User: The target is a VOC family protein from Mycobacteriaceae: MPPLTVLELYVSDLERSRRFYTCLGLTFTREQYGDRPVHYATLVDGDIILRLLPAGEGPPTRTRLGFALTSPGAVAETVGATRYSVKDRRGMLLTALDPDGNVVELTSLTDFERDFGRSASPDA

The starting binder is a nanobody: QVQLVETGGGLVQPGGSLKLSCAASGSTFRFSLMGWYRQAPGKQRELVATMTSNGIIDSEDSVKGRFTISRDNAKNTVYLQMNSLKPEDTAVYYCNAFRKGSGIGDYWGQGTQVTVSS

How does it sit on the target?

Expert: The structures and effects discussed here are computed predictions, plausible but untested by experiment. With each chain numbered sequentially, the binder's Leu33 and Phe98 rest on the target helix bearing Arg19, Phe20, Thr22 and Cys23. Binder Asp58 forms a salt bridge with target Arg18, and binder Asp106 with target Arg16 and Arg19. The binder's Phe31, Arg99 and Lys100 reach a second patch around target Thr78.

User: What does F31Q+T52V+F98L do?

Expert: The predicted effect is strongly negative. The mutations replace binder side chains resting against target Glu77, Thr22 and the Phe20 patch, respectively. The mutant has no reliable pose, so lost aromatic packing is only a possible explanation.

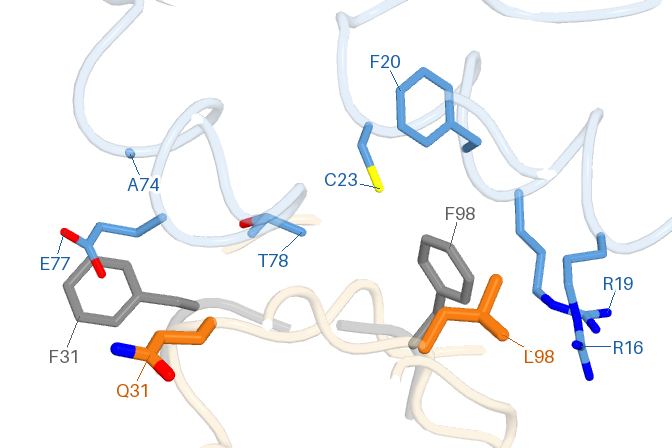
F98L and F31Q overlaid on the earlier pose, with old side chains gray, new ones orange and target residues, including Phe20 and Glu77, blue. Only one of the repeated predictions is pictured each time, with dashes for its possible hydrogen bonds; a bond that most other predictions lack is treated as absent in the text.

User: And I56V+S102P?

Expert: It is predicted to impair binding. Valine shortens the CDR2 side chain touching target Gly25, while proline stiffens CDR3 at a position without a lasting contact. The new contacts are uncertain, and either mutation could be responsible.

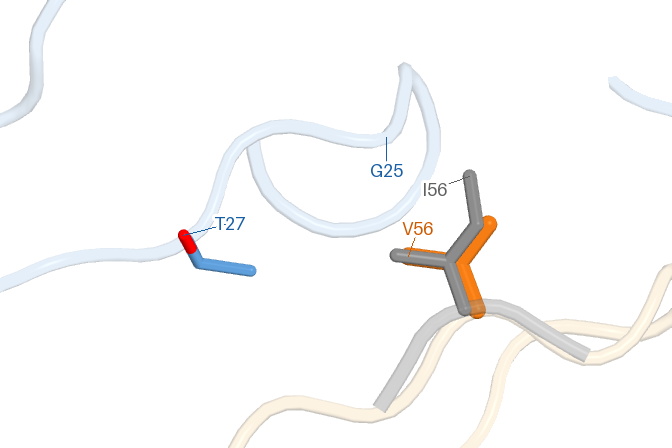
I56V beside target Gly25 and Thr27.

User: What about S53A+F98M+R99M?

Expert: This is predicted to be damaging. Binder Ser53 only grazes the target, but the methionines remove both the ring against target Phe20 and the charge paired with target Glu77. Those losses may matter, though the mutant cannot be placed reliably.

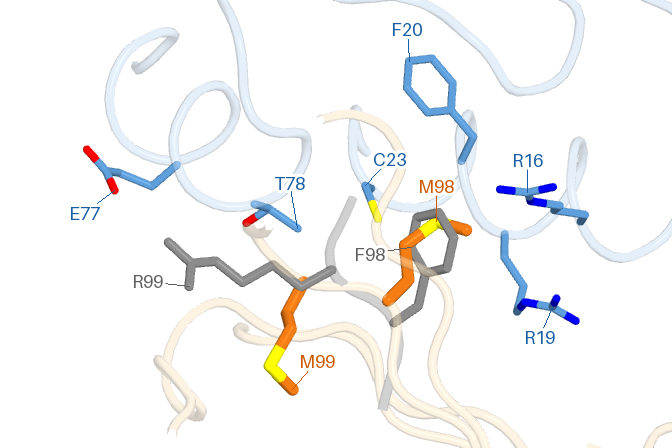
F98M and R99M with target Phe20, Cys23, Glu77 and Thr78.

User: How does F31L+D58Y+R99I fare?

Expert: It is predicted to impair binding severely. No dependable pose emerges, but tyrosine and isoleucine cannot reproduce the salt bridges to target Arg18 and Glu77. The binder also gives up its CDR1 ring beside that glutamate.

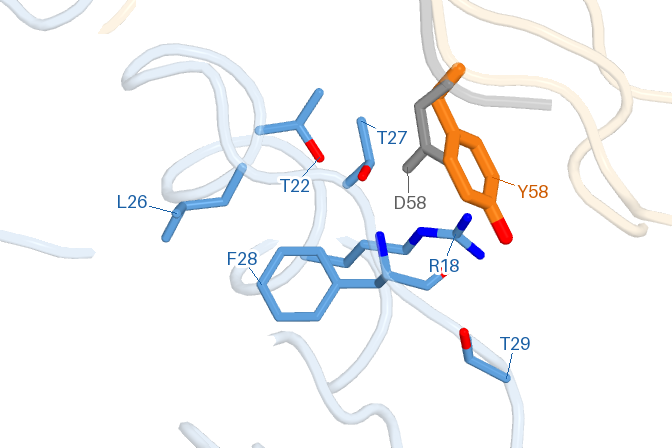
D58Y overlaid on the earlier pose, near target Arg18, Thr27 and Phe28.

User: What happens with F31V+D58P?

Expert: The predicted effect is negative, with the pose unresolved. Binder Asp58 pairs with target Arg18 and hydrogen-bonds to the backbone of target Phe28, which a proline side chain cannot do. Valine also offers target Glu77 less packing surface than phenylalanine.

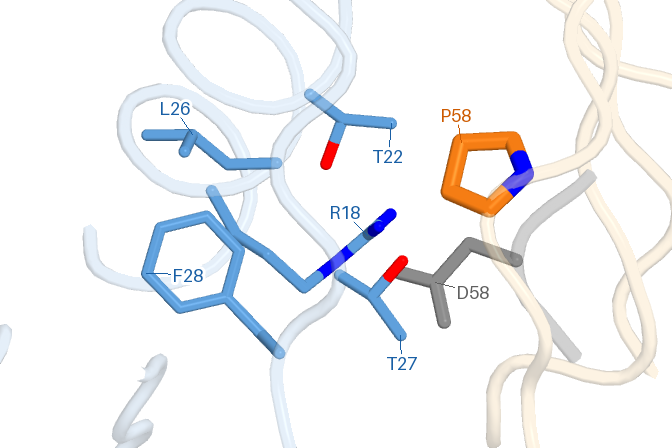
D58P near target Arg18, Thr27 and Phe28.

User: And S32Y+S53N+F98L?

Expert: It is predicted to be highly damaging. Both binder serines lightly brush target Thr78, so larger residues might crowd it, while leucine may cover the target's Phe20 patch poorly. Without a clear pose, these remain inferences.

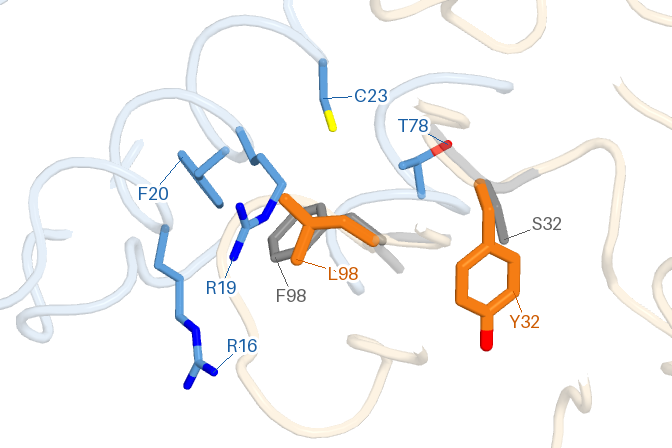
F98L and S32Y overlaid on the earlier pose, with target Phe20, Cys23 and Thr78.

User: What does I56V+D58S+N96L do?

Expert: This mutant is predicted to impair binding. It trims the side chain at target Gly25, removes the charge facing target Arg18 and puts leucine where asparagine skims target Arg19. Its placement is uncertain, but the missing salt bridge is a plausible cost.

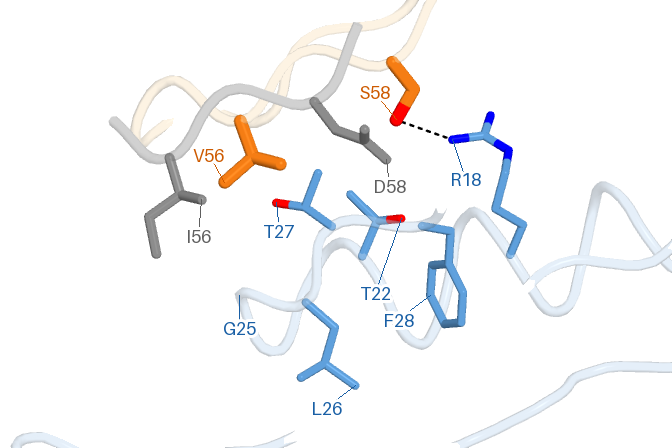
D58S and I56V with target Arg18, Gly25 and Phe28.

User: How about N96Q+F98L?

Expert: A large negative effect is predicted, with no trustworthy pose. Both CDR3 positions originally face target Arg19. F98L again accompanies a steep decline, suggesting that the ring matters, although it never changes alone.

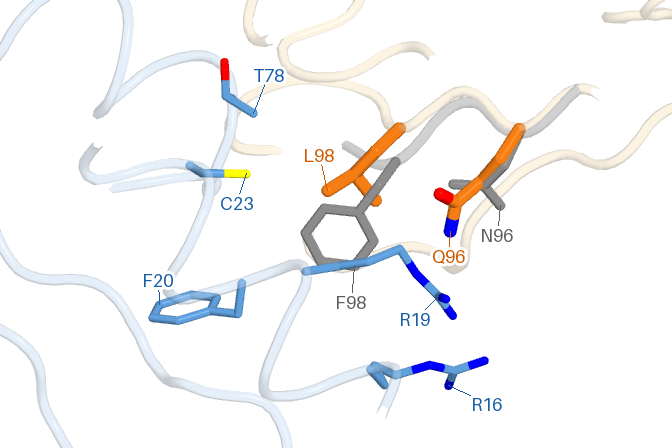
F98L and N96Q overlaid on the earlier pose, near target Arg19, Phe20 and Cys23.

User: And S32H+D106E?

Expert: It is predicted to impair binding greatly. Glutamate keeps the charge facing target Arg16 and Arg19, but its extra length may misalign the salt bridges. Histidine could also crowd target Thr78. The pose is too uncertain to distinguish these explanations.

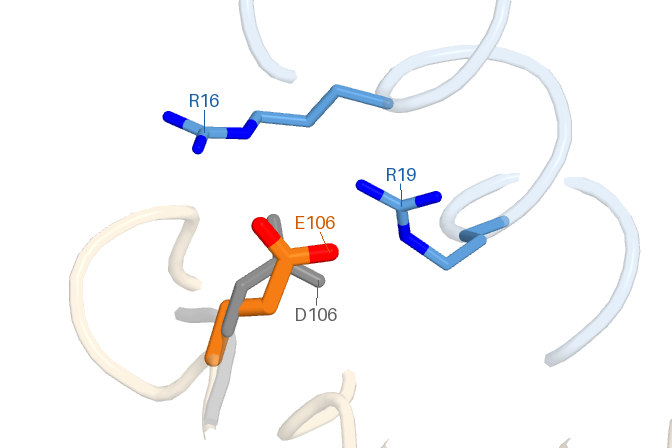
D106E overlaid on the earlier pose, beside target Arg16 and Arg19.

User: What comes of S32N+R99F?

Expert: The pair is predicted to be damaging. Phenylalanine cannot replace binder Arg99's salt bridge to target Glu77, and asparagine adds bulk near target Thr78. Where the new side chains settle is unclear.

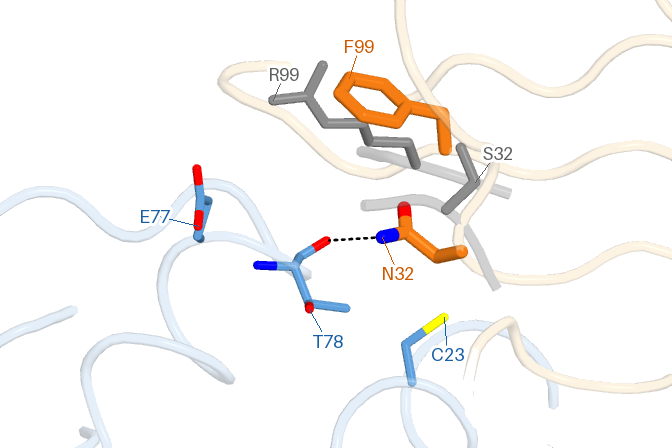
S32N and R99F with target Cys23, Glu77 and Thr78.

User: And L33Q+R99E?

Expert: Its predicted effect is sharply negative. Glutamine makes a hydrophobic contact with target Thr22 and Cys23 polar, and glutamate may repel target Glu77, though no reliable pose confirms this. The starting sequence remains the best design so far.

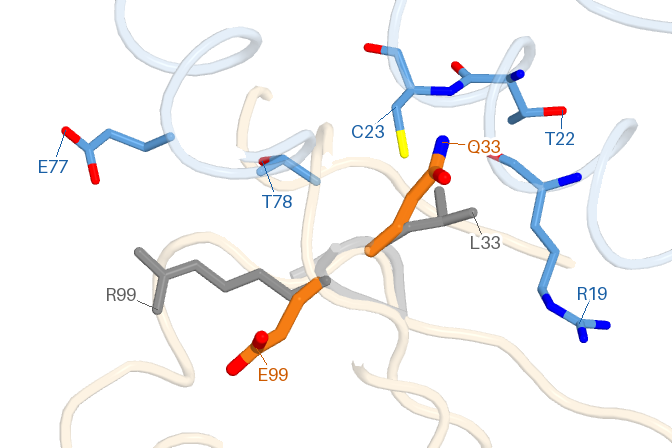
L33Q and R99E overlaid on the earlier pose, with target Thr22, Cys23 and Glu77.

User: What about N96L+K100I?

Expert: It is predicted to improve binding and becomes the best design so far. In CDR3, Leu96 packs against target Arg19, which asparagine only grazes. Ile100 gives up lysine's hydrogen bonds to the target backbone at Thr78, Gly80, Leu97 and Asp98, keeps touching target Val79 and adds target Phe20 and Cys23. Covering this hydrophobic patch may outweigh the lost bonds, though neither mutation earns sole credit. Elsewhere, binder Ser32 and Tyr37 gain hydrogen bonds to target Thr78 and Glu15, respectively, while binder Phe31 loses its contacts.

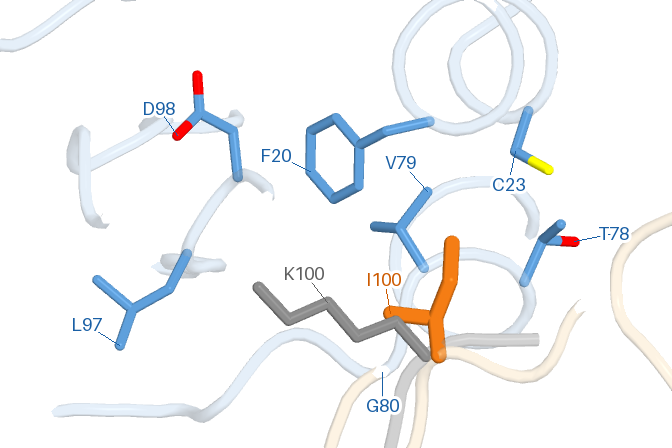
K100I among target Phe20, Cys23, Val79, Leu97 and Asp98.

User: From there, what does I56L+L96K+I100V do?

Expert: It is predicted to be very damaging. Leucine reshapes the side chain at target Gly25, lysine brings a like charge toward target Arg19, and valine offers less bulk to the hydrophobic patch. Repulsion and looser packing are plausible, but the pose is unresolved.

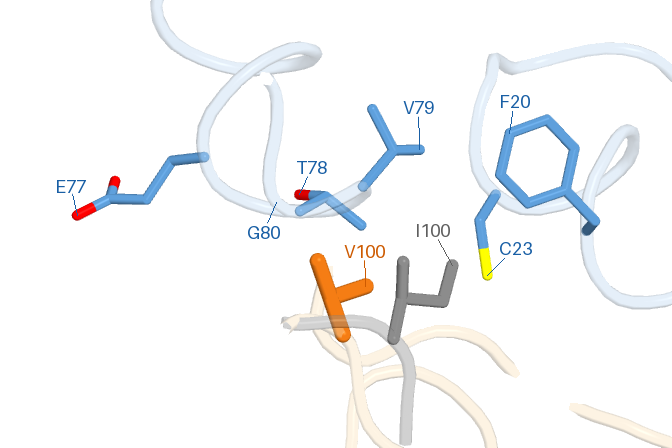
I100V overlaid on the earlier pose, near target Phe20, Cys23 and Val79.

User: And S53V+I100R?

Expert: The predicted effect is strongly negative. Charged arginine probably suits target Phe20 and Val79 less well than isoleucine, while valine removes a binder hydroxyl near target Thr78. The new contacts cannot be assigned confidently.

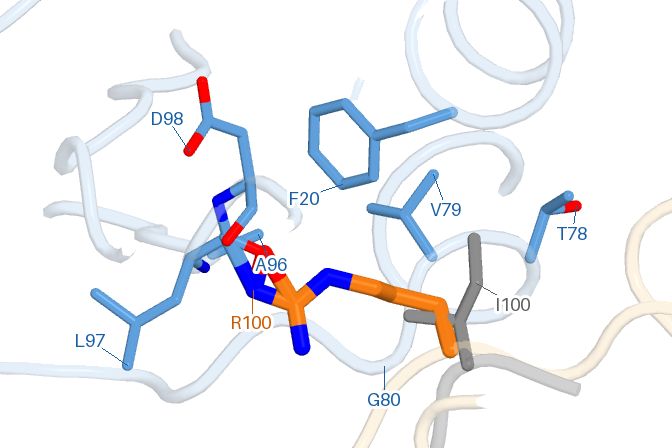
I100R with target Phe20, Val79, Leu97 and Asp98.

User: How does N54L+G103T fare?

Expert: This mutant is predicted to be advantageous, and both mutations carry forward. Binder Asn54 has no stable contact, whereas Leu54 lies against target Ala74 and Val75, plausibly extending the hydrophobic interface from CDR2. Binder position 103 makes no steady contact before or after. A close approach of like charges, binder Asp106 and target Asp13, also disappears.

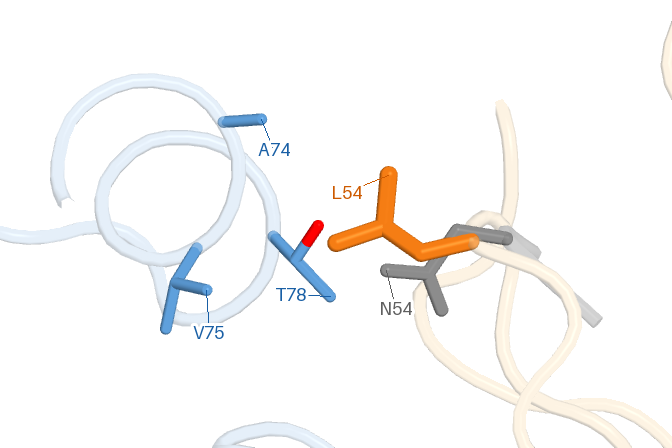
N54L beside target Ala74, Val75 and Thr78.

User: What about I56T+S102R+G105E?

Expert: The predicted effect is positive, making this the best design so far. Binder Thr56 keeps the contact with target Gly25 and adds target Thr22, perhaps suiting this partly polar edge. In CDR3, position 102 still lacks a steady partner and position 105 still just brushes target Arg16. Binder Asp58 regains packing against target Thr27, while binder Phe98 loses it against target Arg16. These contacts do not establish which mutation helps.

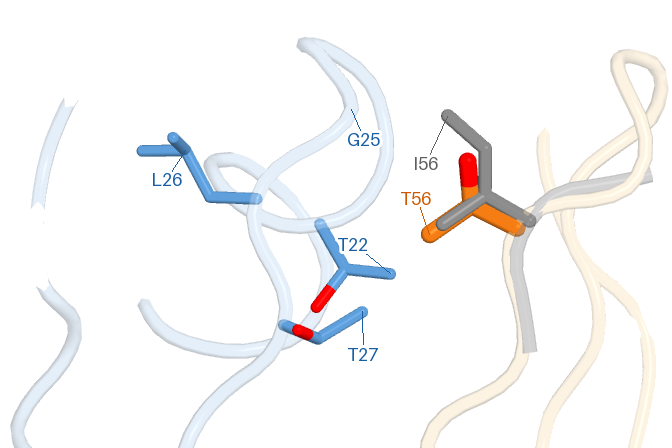
I56T with target Thr22, Gly25, Leu26 and Thr27.

User: And S32A+G101A?

Expert: It is predicted to impair binding. Binder Ala32 loses serine's packing and hydrogen bond to the backbone of target Thr78. Binder Ser53 also loses its bond to that threonine, and binder Ile100 leaves target Cys23, apparently outweighing new packing nearby. Binder position 101 has no steady contact either way, although alanine could restrict the loop.

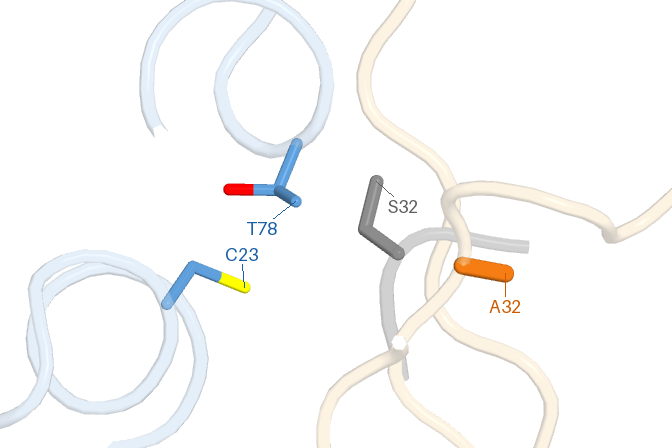
S32A near target Cys23 and Thr78.

User: What does L33F+F98W do?

Expert: It is predicted to be severely damaging. Binder Phe33 loses leucine's contact with target Thr22, and binder Trp98 trades target Cys23 for Arg16. Binder Asp58 also loses its hydrogen bonds to target Thr22 and Phe28. The larger side chains may keep the nanobody from seating closely on the helix.

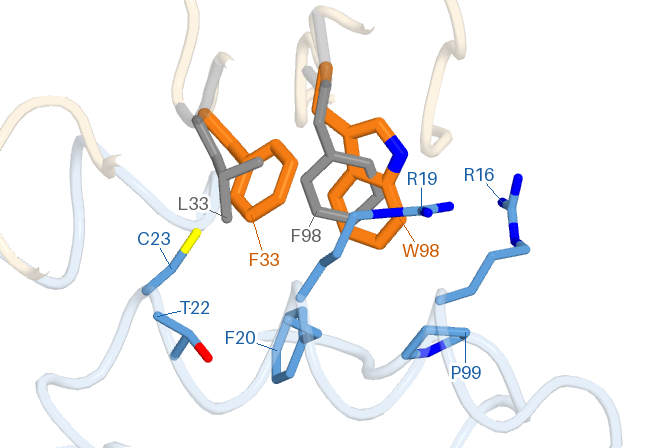
F98W and L33F with target Arg16, Arg19, Phe20, Thr22 and Cys23.

User: Which design is best overall?

Expert: The one carrying N54L+I56T+N96L+K100I+S102R+G103T+G105E, a combination predicted to improve binding greatly over the start, with a confidently modelled interface. Its sequence is: QVQLVETGGGLVQPGGSLKLSCAASGSTFRFSLMGWYRQAPGKQRELVATMTSLGTIDSEDSVKGRFTISRDNAKNTVYLQMNSLKPEDTAVYYCLAFRIGRTIEDYWGQGTQVTVSS

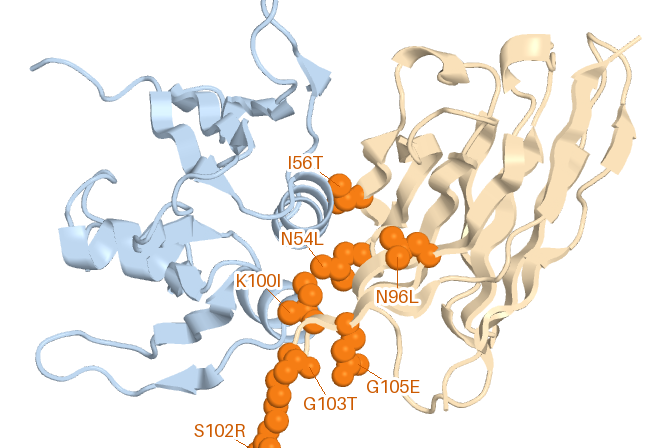
The whole final complex, with the target pale blue, the binder pale orange and side chains differing from the start as orange spheres.

User: What does this target want from a binder?

Expert: The predictions favor a closely fitted hydrophobic center. The binder's Leu33, Leu96, Phe98 and Ile100 together cover target Arg19, Phe20, Cys23 and Val79, and binder Leu54 extends the packing to target Ala74 and Val75.

Around that center, they favor aspartates at binder positions 58 and 106 to meet target Arg18, Arg16 and Arg19, with framework Tyr37 adding hydrogen bonds. Small hydroxyl-bearing residues suit the edges: binder Ser32 and Ser53 beside target Thr78, and binder Thr52 and Thr56 beside target Thr22.

They disfavor resizing binder Phe98, putting positive charge at 96 or 100, making 33 polar or bulkier, and replacing Ser32 or either aspartate. Because the mutations always come in combinations, each single-position preference remains an inference.